Nanobody mutations against an ArsR family transcriptional regulator

The starting design was a 114-residue nanobody with no confidently predicted way of sitting on its target, an ArsR family transcriptional regulator from Chitinophagaceae. Every structure and outcome here was computed, and none was measured.

Target, possibly one domain of the protein: MLNKPSVPTEGNNAPLLQGEELQLRKAHYLLKALDHRLRIDMILFIHDKGSCTVTDIFISFRLVQAVASQHLAILRRANLVHTERQGKNIYYSLNYPRLNQMLHLIGGLS

Starting nanobody: QVQLVESGGGLVQAGGSLRLSCAASGSITGILARGWYRQAPGKQRELVAAIIFSDIKRYADSVKGRFTLSRDNAKNTVYLQMNSLKPEDTAVYYCNVKGERTYWGQGTQVTVSS

A model of the two together, with the target as the first chain:
Amino acid sequence: MLNKPSVPTEGNNAPLLQGEELQLRKAHYLLKALDHRLRIDMILFIHDKGSCTVTDIFISFRLVQAVASQHLAILRRANLVHTERQGKNIYYSLNYPRLNQMLHLIGGLS
Amino acid sequence: QVQLVESGGGLVQAGGSLRLSCAASGSITGILARGWYRQAPGKQRELVAAIIFSDIKRYADSVKGRFTLSRDNAKNTVYLQMNSLKPEDTAVYYCNVKGERTYWGQGTQVTVSS
Repeated sequence: MLNKPSVPTEGNNAPLLQGEELQLRKAHYLLKALDHRLRIDMILFIHDKGSCTVTDIFISFRLVQAVASQHLAILRRANLVHTERQGKNIYYSLNYPRLNQMLHLIGGLS
Repeated sequence: QVQLVESGGGLVQAGGSLRLSCAASGSITGILARGWYRQAPGKQRELVAAIIFSDIKRYADSVKGRFTLSRDNAKNTVYLQMNSLKPEDTAVYYCNVKGERTYWGQGTQVTVSS
């Protein structure tokens, strides 16, 4: 987990540090989203289904619904999944351009 | 559309080795995973080995240490090296690629005689 700045620095007009902190926080959420075996398996499951609901996921993975929803929220925050409401149900599908972009970025860090 | 072409299956004695190949006929975008599944008569299809994302390798417990998954990106090909084969490895082996669509090969028979 990245350190939280203790105090914003005002020397040398640290707007660059503020902008870099936002980018680092976004990168943290993206990396965290992919750094979990269950969420990787959820991504592969959603891929196989094309589109599915939280019910499809928590049943298939034998999870409590709240746990499945928490993991899906992490994926959604990272912009790795799309949602579409159809009646009472919310359908999840993968954001393939974003996944590919993230995988290329992660591979470049090595 | 992209097609997956499998080769390398056949009959082999227990303790022997086989190398399966799976070539894609063209580019697949957004590849999340590629690898091999197998299905023995009367059993459900199971994952054997996969490369997930760029380089996360997963193996079924029953094949760890004996099977090695590799790829040649220049040839759009995935390989499964199967060593120390057992009669329990007898199955139809299917190549699978998960990109913007899920692609399956037609399957190649592997038979391990005791």

Residues are numbered sequentially along each chain, without an antibody numbering scheme. All mutations were in the nanobody. Each candidate was made from, and compared with, the working design, meaning the best one up to that point.

1. G99R, in CDR3, was predicted to diminish binding. It replaced a flexible glycine with a long, positive side chain, but neither version had a reliable pose, so no contact could explain the loss.

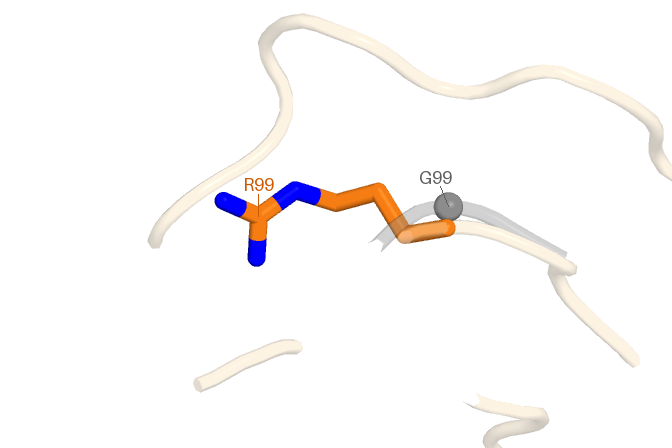
G99R, with no target residue near enough to draw; close-ups show the old side chain in gray, the new in orange and target residues in blue. These views use one predicted model apiece and draw its polar contacts as dashes; the text counts only contacts that most of the models share.

2. F53H, in CDR2, scored below the working design. Histidine kept a ring but made it smaller and more polar. The nanobody's placement remained uncertain.

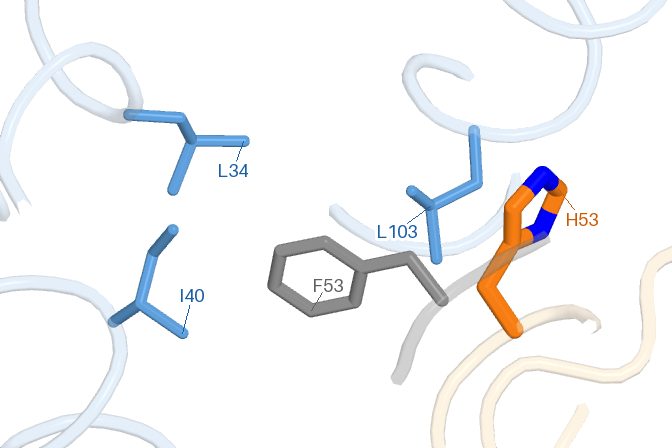
F53H with target residues L34, I40 and L103.

3. E100P, in CDR3, gave a poorer predicted binder. Proline removed a negative charge and constrained the backbone, though without a credible pose neither change could be tied to the result.

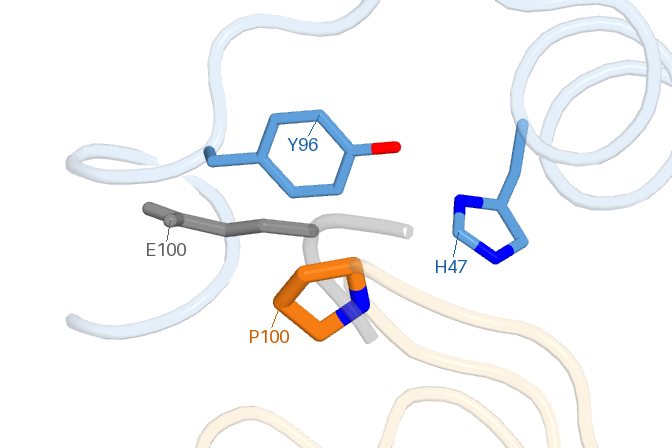
E100P with target residues H47 and Y96.

4. F53R, in CDR2, brought a predicted loss, again with no dependable pose. Both polar replacements had fared worse than phenylalanine, suggesting a preference for a hydrophobic side chain here.

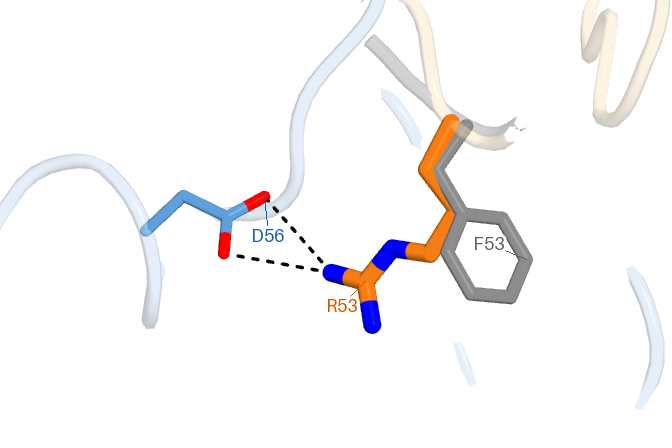
F53R with target residue D56.

5. G99A, in CDR3, was predicted to boost binding greatly. A confident pose emerged, with the backbone of A99 hydrogen-bonded to the target's H47. Alanine restricts the backbone more than glycine does, and may have steadied the loop without the bulk or charge of arginine. This became the working design.

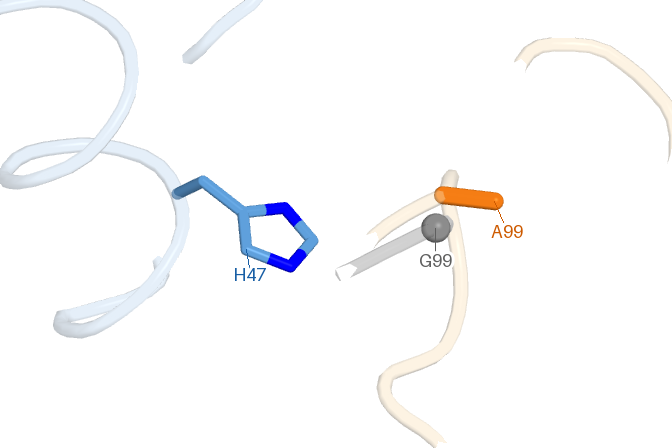
G99A with target residue H47.

6. G30R, in CDR1, scored far below the working design. The glycine had made a backbone hydrogen bond to the target's N100, and with arginine the nanobody could no longer be placed reliably. Such a close backbone approach probably left little room for a long side chain.

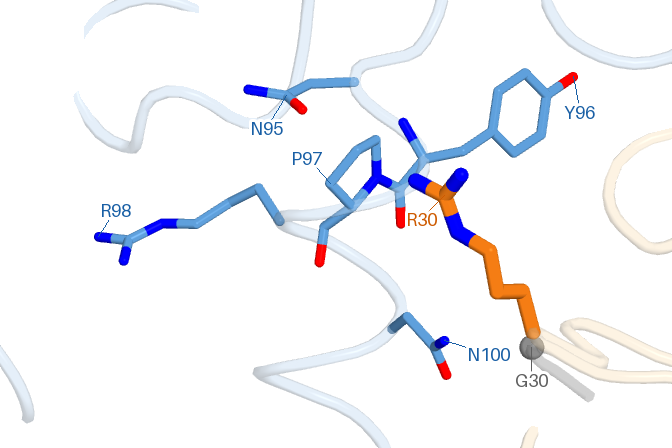
G30R with target residues including Y96, R98 and N100.

7. G30V in CDR1 and E100R in CDR3 together produced a predicted loss. V30 packed against the target's Y96 and N100, but the backbone hydrogen bond to N100 was gone. R100 lay against Y96, as the glutamate had. Branched valine may have displaced the backbone, although the charge reversal could also have been responsible.

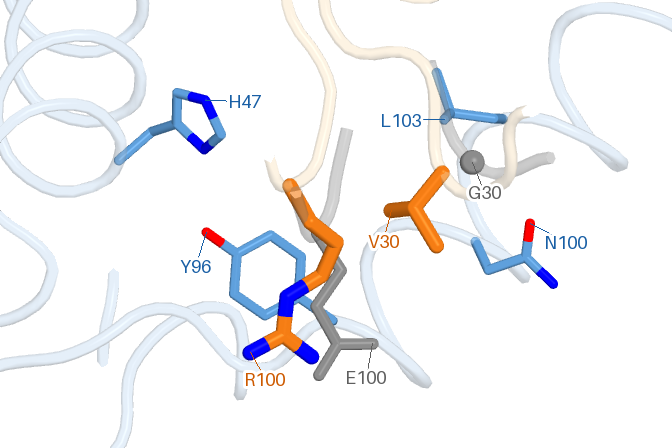
G30V and E100R with target residues H47, Y96, N100 and L103.

8. R58Y, in CDR2, was predicted to diminish binding sharply. The arginine had formed a salt bridge with the target's D41 while resting against the target's R37, despite their like charges. With tyrosine, no confident pose remained. A rigid, neutral ring could not replace the salt bridge, which likely outweighed any repulsion from R37.

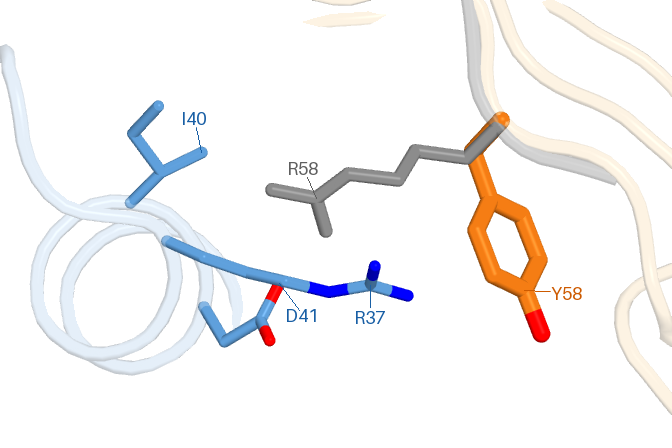
R58Y with target residues R37, I40 and D41.

9. G30A in CDR1 with S54V in CDR2 made a better predicted binder. A30 kept the backbone hydrogen bond to the target's N100 and added packing against it. S54 had only grazed the target's I106, whereas V54 packed on I106 and G107, a nonpolar patch suited to valine. Nearby, the nanobody's F53 gained contact with the target's I43, and its I52 lost contact with I40. Neither mutation could be credited alone, and both entered the working design.

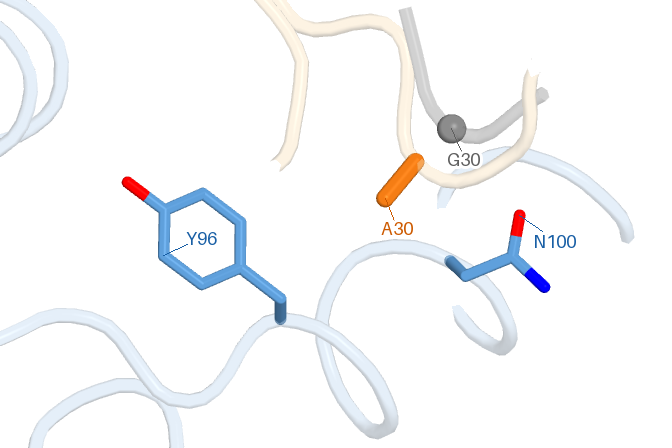
G30A with target residues Y96 and N100.

10. L32E in CDR1 plus R101K in CDR3 led to a large predicted loss, and the pose became uncertain. L32 had packed on the target's H47 and L99, while R101 had only brushed H47. Putting a charge into the leucine's largely hydrophobic surroundings seemed the likelier cause, since lysine was a conservative change at a marginal contact.

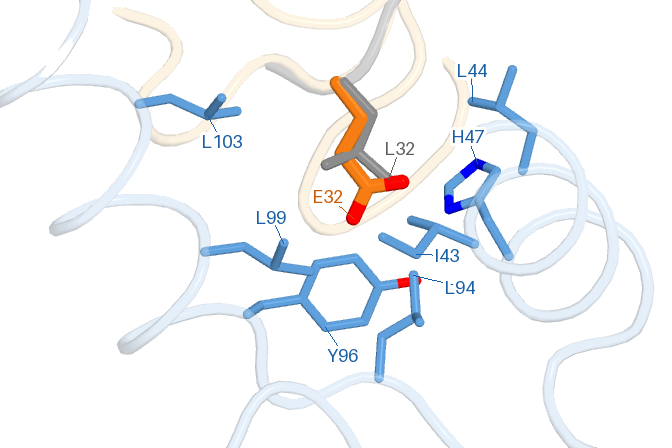
L32E with target residues including L44, H47, Y96 and L99.

11. F53M and R58W, both in CDR2, scored far below the working design and left no reliable pose. F53 had nestled among the target's L34, I40, I43 and L103, where flexible methionine might fit less snugly. Tryptophan also removed the salt bridge to the target's D41. Since an aromatic residue at 58 had been very costly by itself, methionine's share was unclear.

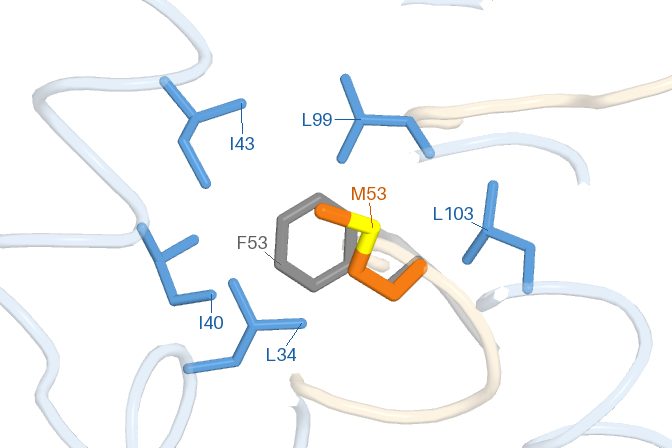
F53M with target residues including L34, I40, I43 and L103.

12. R101G, in CDR3, yielded a predicted gain. Both arginine and glycine made only glancing contact with the target's H47, so the contacts did not explain it. Glycine may have eased the loop's turn or removed an unhelpful charge. The mutation was carried into the working design.

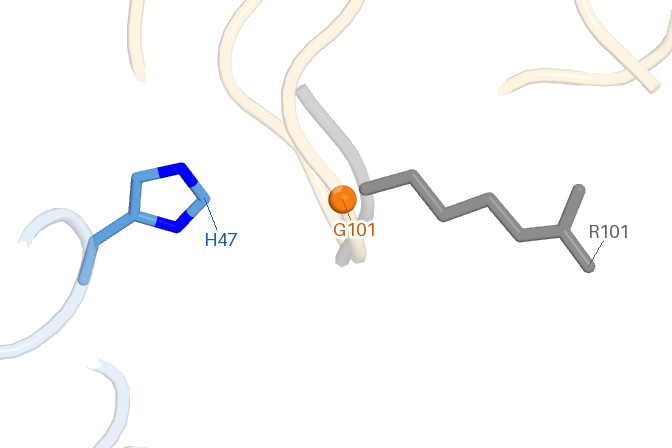
R101G with target residue H47.

13. L32F, in CDR1, was a poorer predicted binder. The ring kept leucine's contacts with the target's H47 and L99 and also reached L94 and Y96. The nanobody's I52 and I56 gained packing on the target's I40, and F53 on L99, while A30 lost its contact with Y96. The larger residue may have nudged CDR1 out of its best fit, so broader contact did not mean a better design.

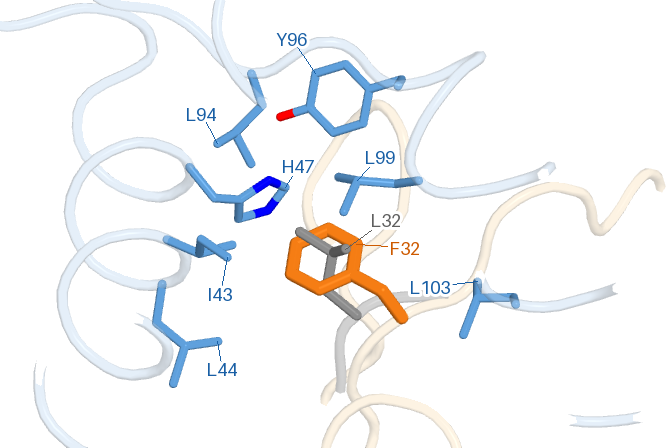
L32F with target residues including H47, L94, Y96 and L99.

14. T29G in CDR1 combined with R58Q in CDR2 was predicted to diminish binding. Position 29 touched the target's N100 only lightly, before and after. Q58 lost the salt bridge to the target's D41 and barely reached R37, and the nanobody's A30 lost its packing on Y96. The missing salt bridge was a plausible cause, though the pose survived here, unlike with aromatic residues at 58, and T29G may have contributed.

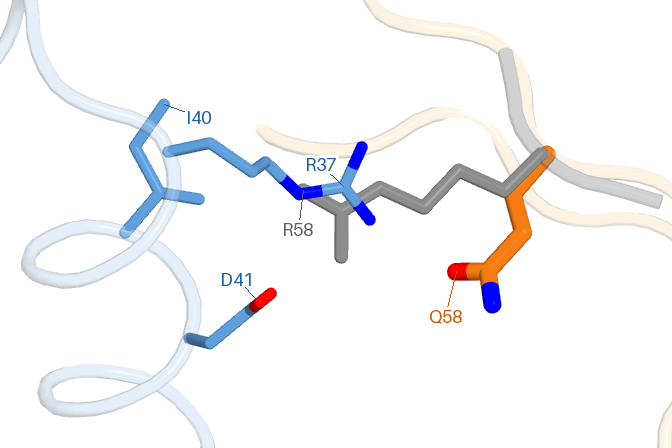
R58Q with target residues R37, I40 and D41.

15. F53V in CDR2 with A99P in CDR3 scored far lower than the working design, and no confident pose was found. Valine was probably too short to span the target's L34, I40, I43 and L103 as phenylalanine had. Proline, rigid and lacking an amide hydrogen, may have disrupted the backbone hydrogen bond from position 99 to the target's H47. Their effects could not be separated.

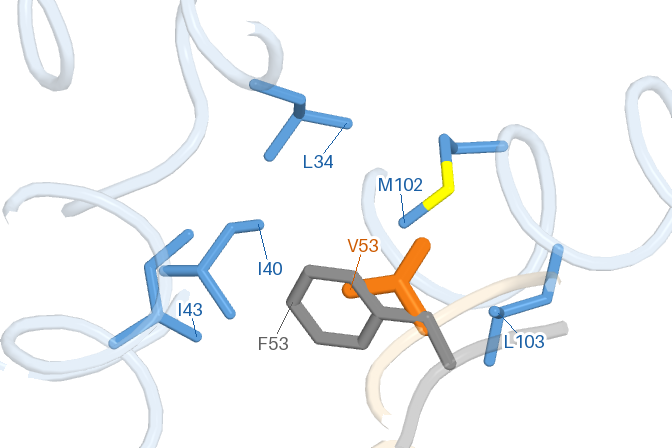
F53V with target residues including L34, I40, I43 and L103.

16. A33W in CDR1 and E100L in CDR3 gave a much poorer predicted binder, whose placement was uncertain. A33 had only just touched the target's L44, and E100 had packed on the target's Y96. Tryptophan may have been too large for alanine's space, but the switch from glutamate to leucine could also have mattered.

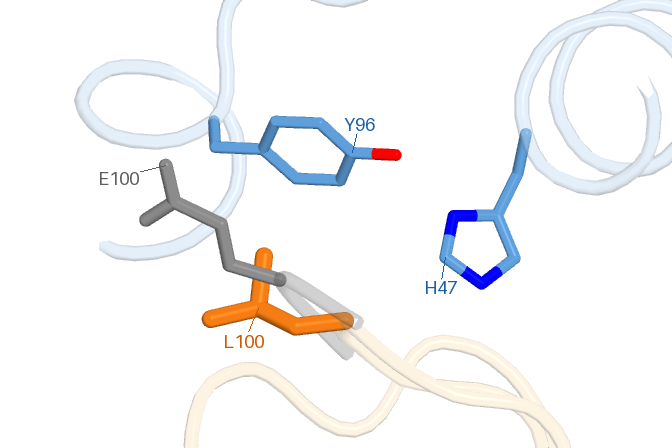
E100L with target residues H47 and Y96.

The best design overall was candidate 12, carrying G30A, S54V, G99A and R101G. It scored far above the start, and its predicted interface was moderately confident.

Final nanobody: QVQLVESGGGLVQAGGSLRLSCAASGSITAILARGWYRQAPGKQRELVAAIIFVDIKRYADSVKGRFTLSRDNAKNTVYLQMNSLKPEDTAVYYCNVKAEGTYWGQGTQVTVSS

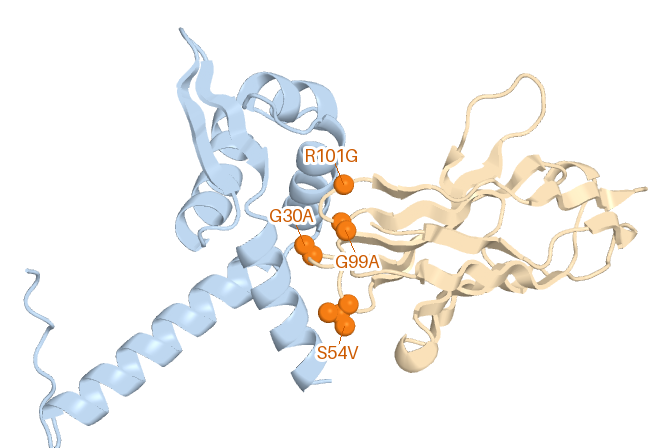
The final complex, with the target in pale blue, the nanobody in pale orange and side chains that differ from the start as orange spheres.

On this mostly helical site, the predictions favored hydrophobic packing flanked by polar anchors. The nanobody's F53 covered the target's L34, I40, I43 and L103, and nothing tried in place of its nonpolar ring did better. Medium-sized aliphatic residues surrounded it, with L32 on the target's H47 and L99, I52 on L44, and V54 on I106 and G107.

Two positive side chains met the target's aspartates: R58 paired with D41, and K98 with D48. The target's H47 was a hub, packing against K98 and hydrogen-bonding to T102 and the backbone of A99, while the nanobody's E100 rested on the target's Y96. I52, K98 and T102 were never mutated, so their roles rested on the modelled contacts alone.

The predictions also favored small residues in the loops: alanine at 30 and 99, where the backbone hydrogen-bonded to the target, and glycine at 101. They argued against arginine at 30 or 99, polar residues at 53, a larger ring at 32, proline at 100 and giving up the arginine at 58. A charge at 32, tryptophan at 33 and proline at 99 also looked unfavorable, though each was tried only alongside another mutation.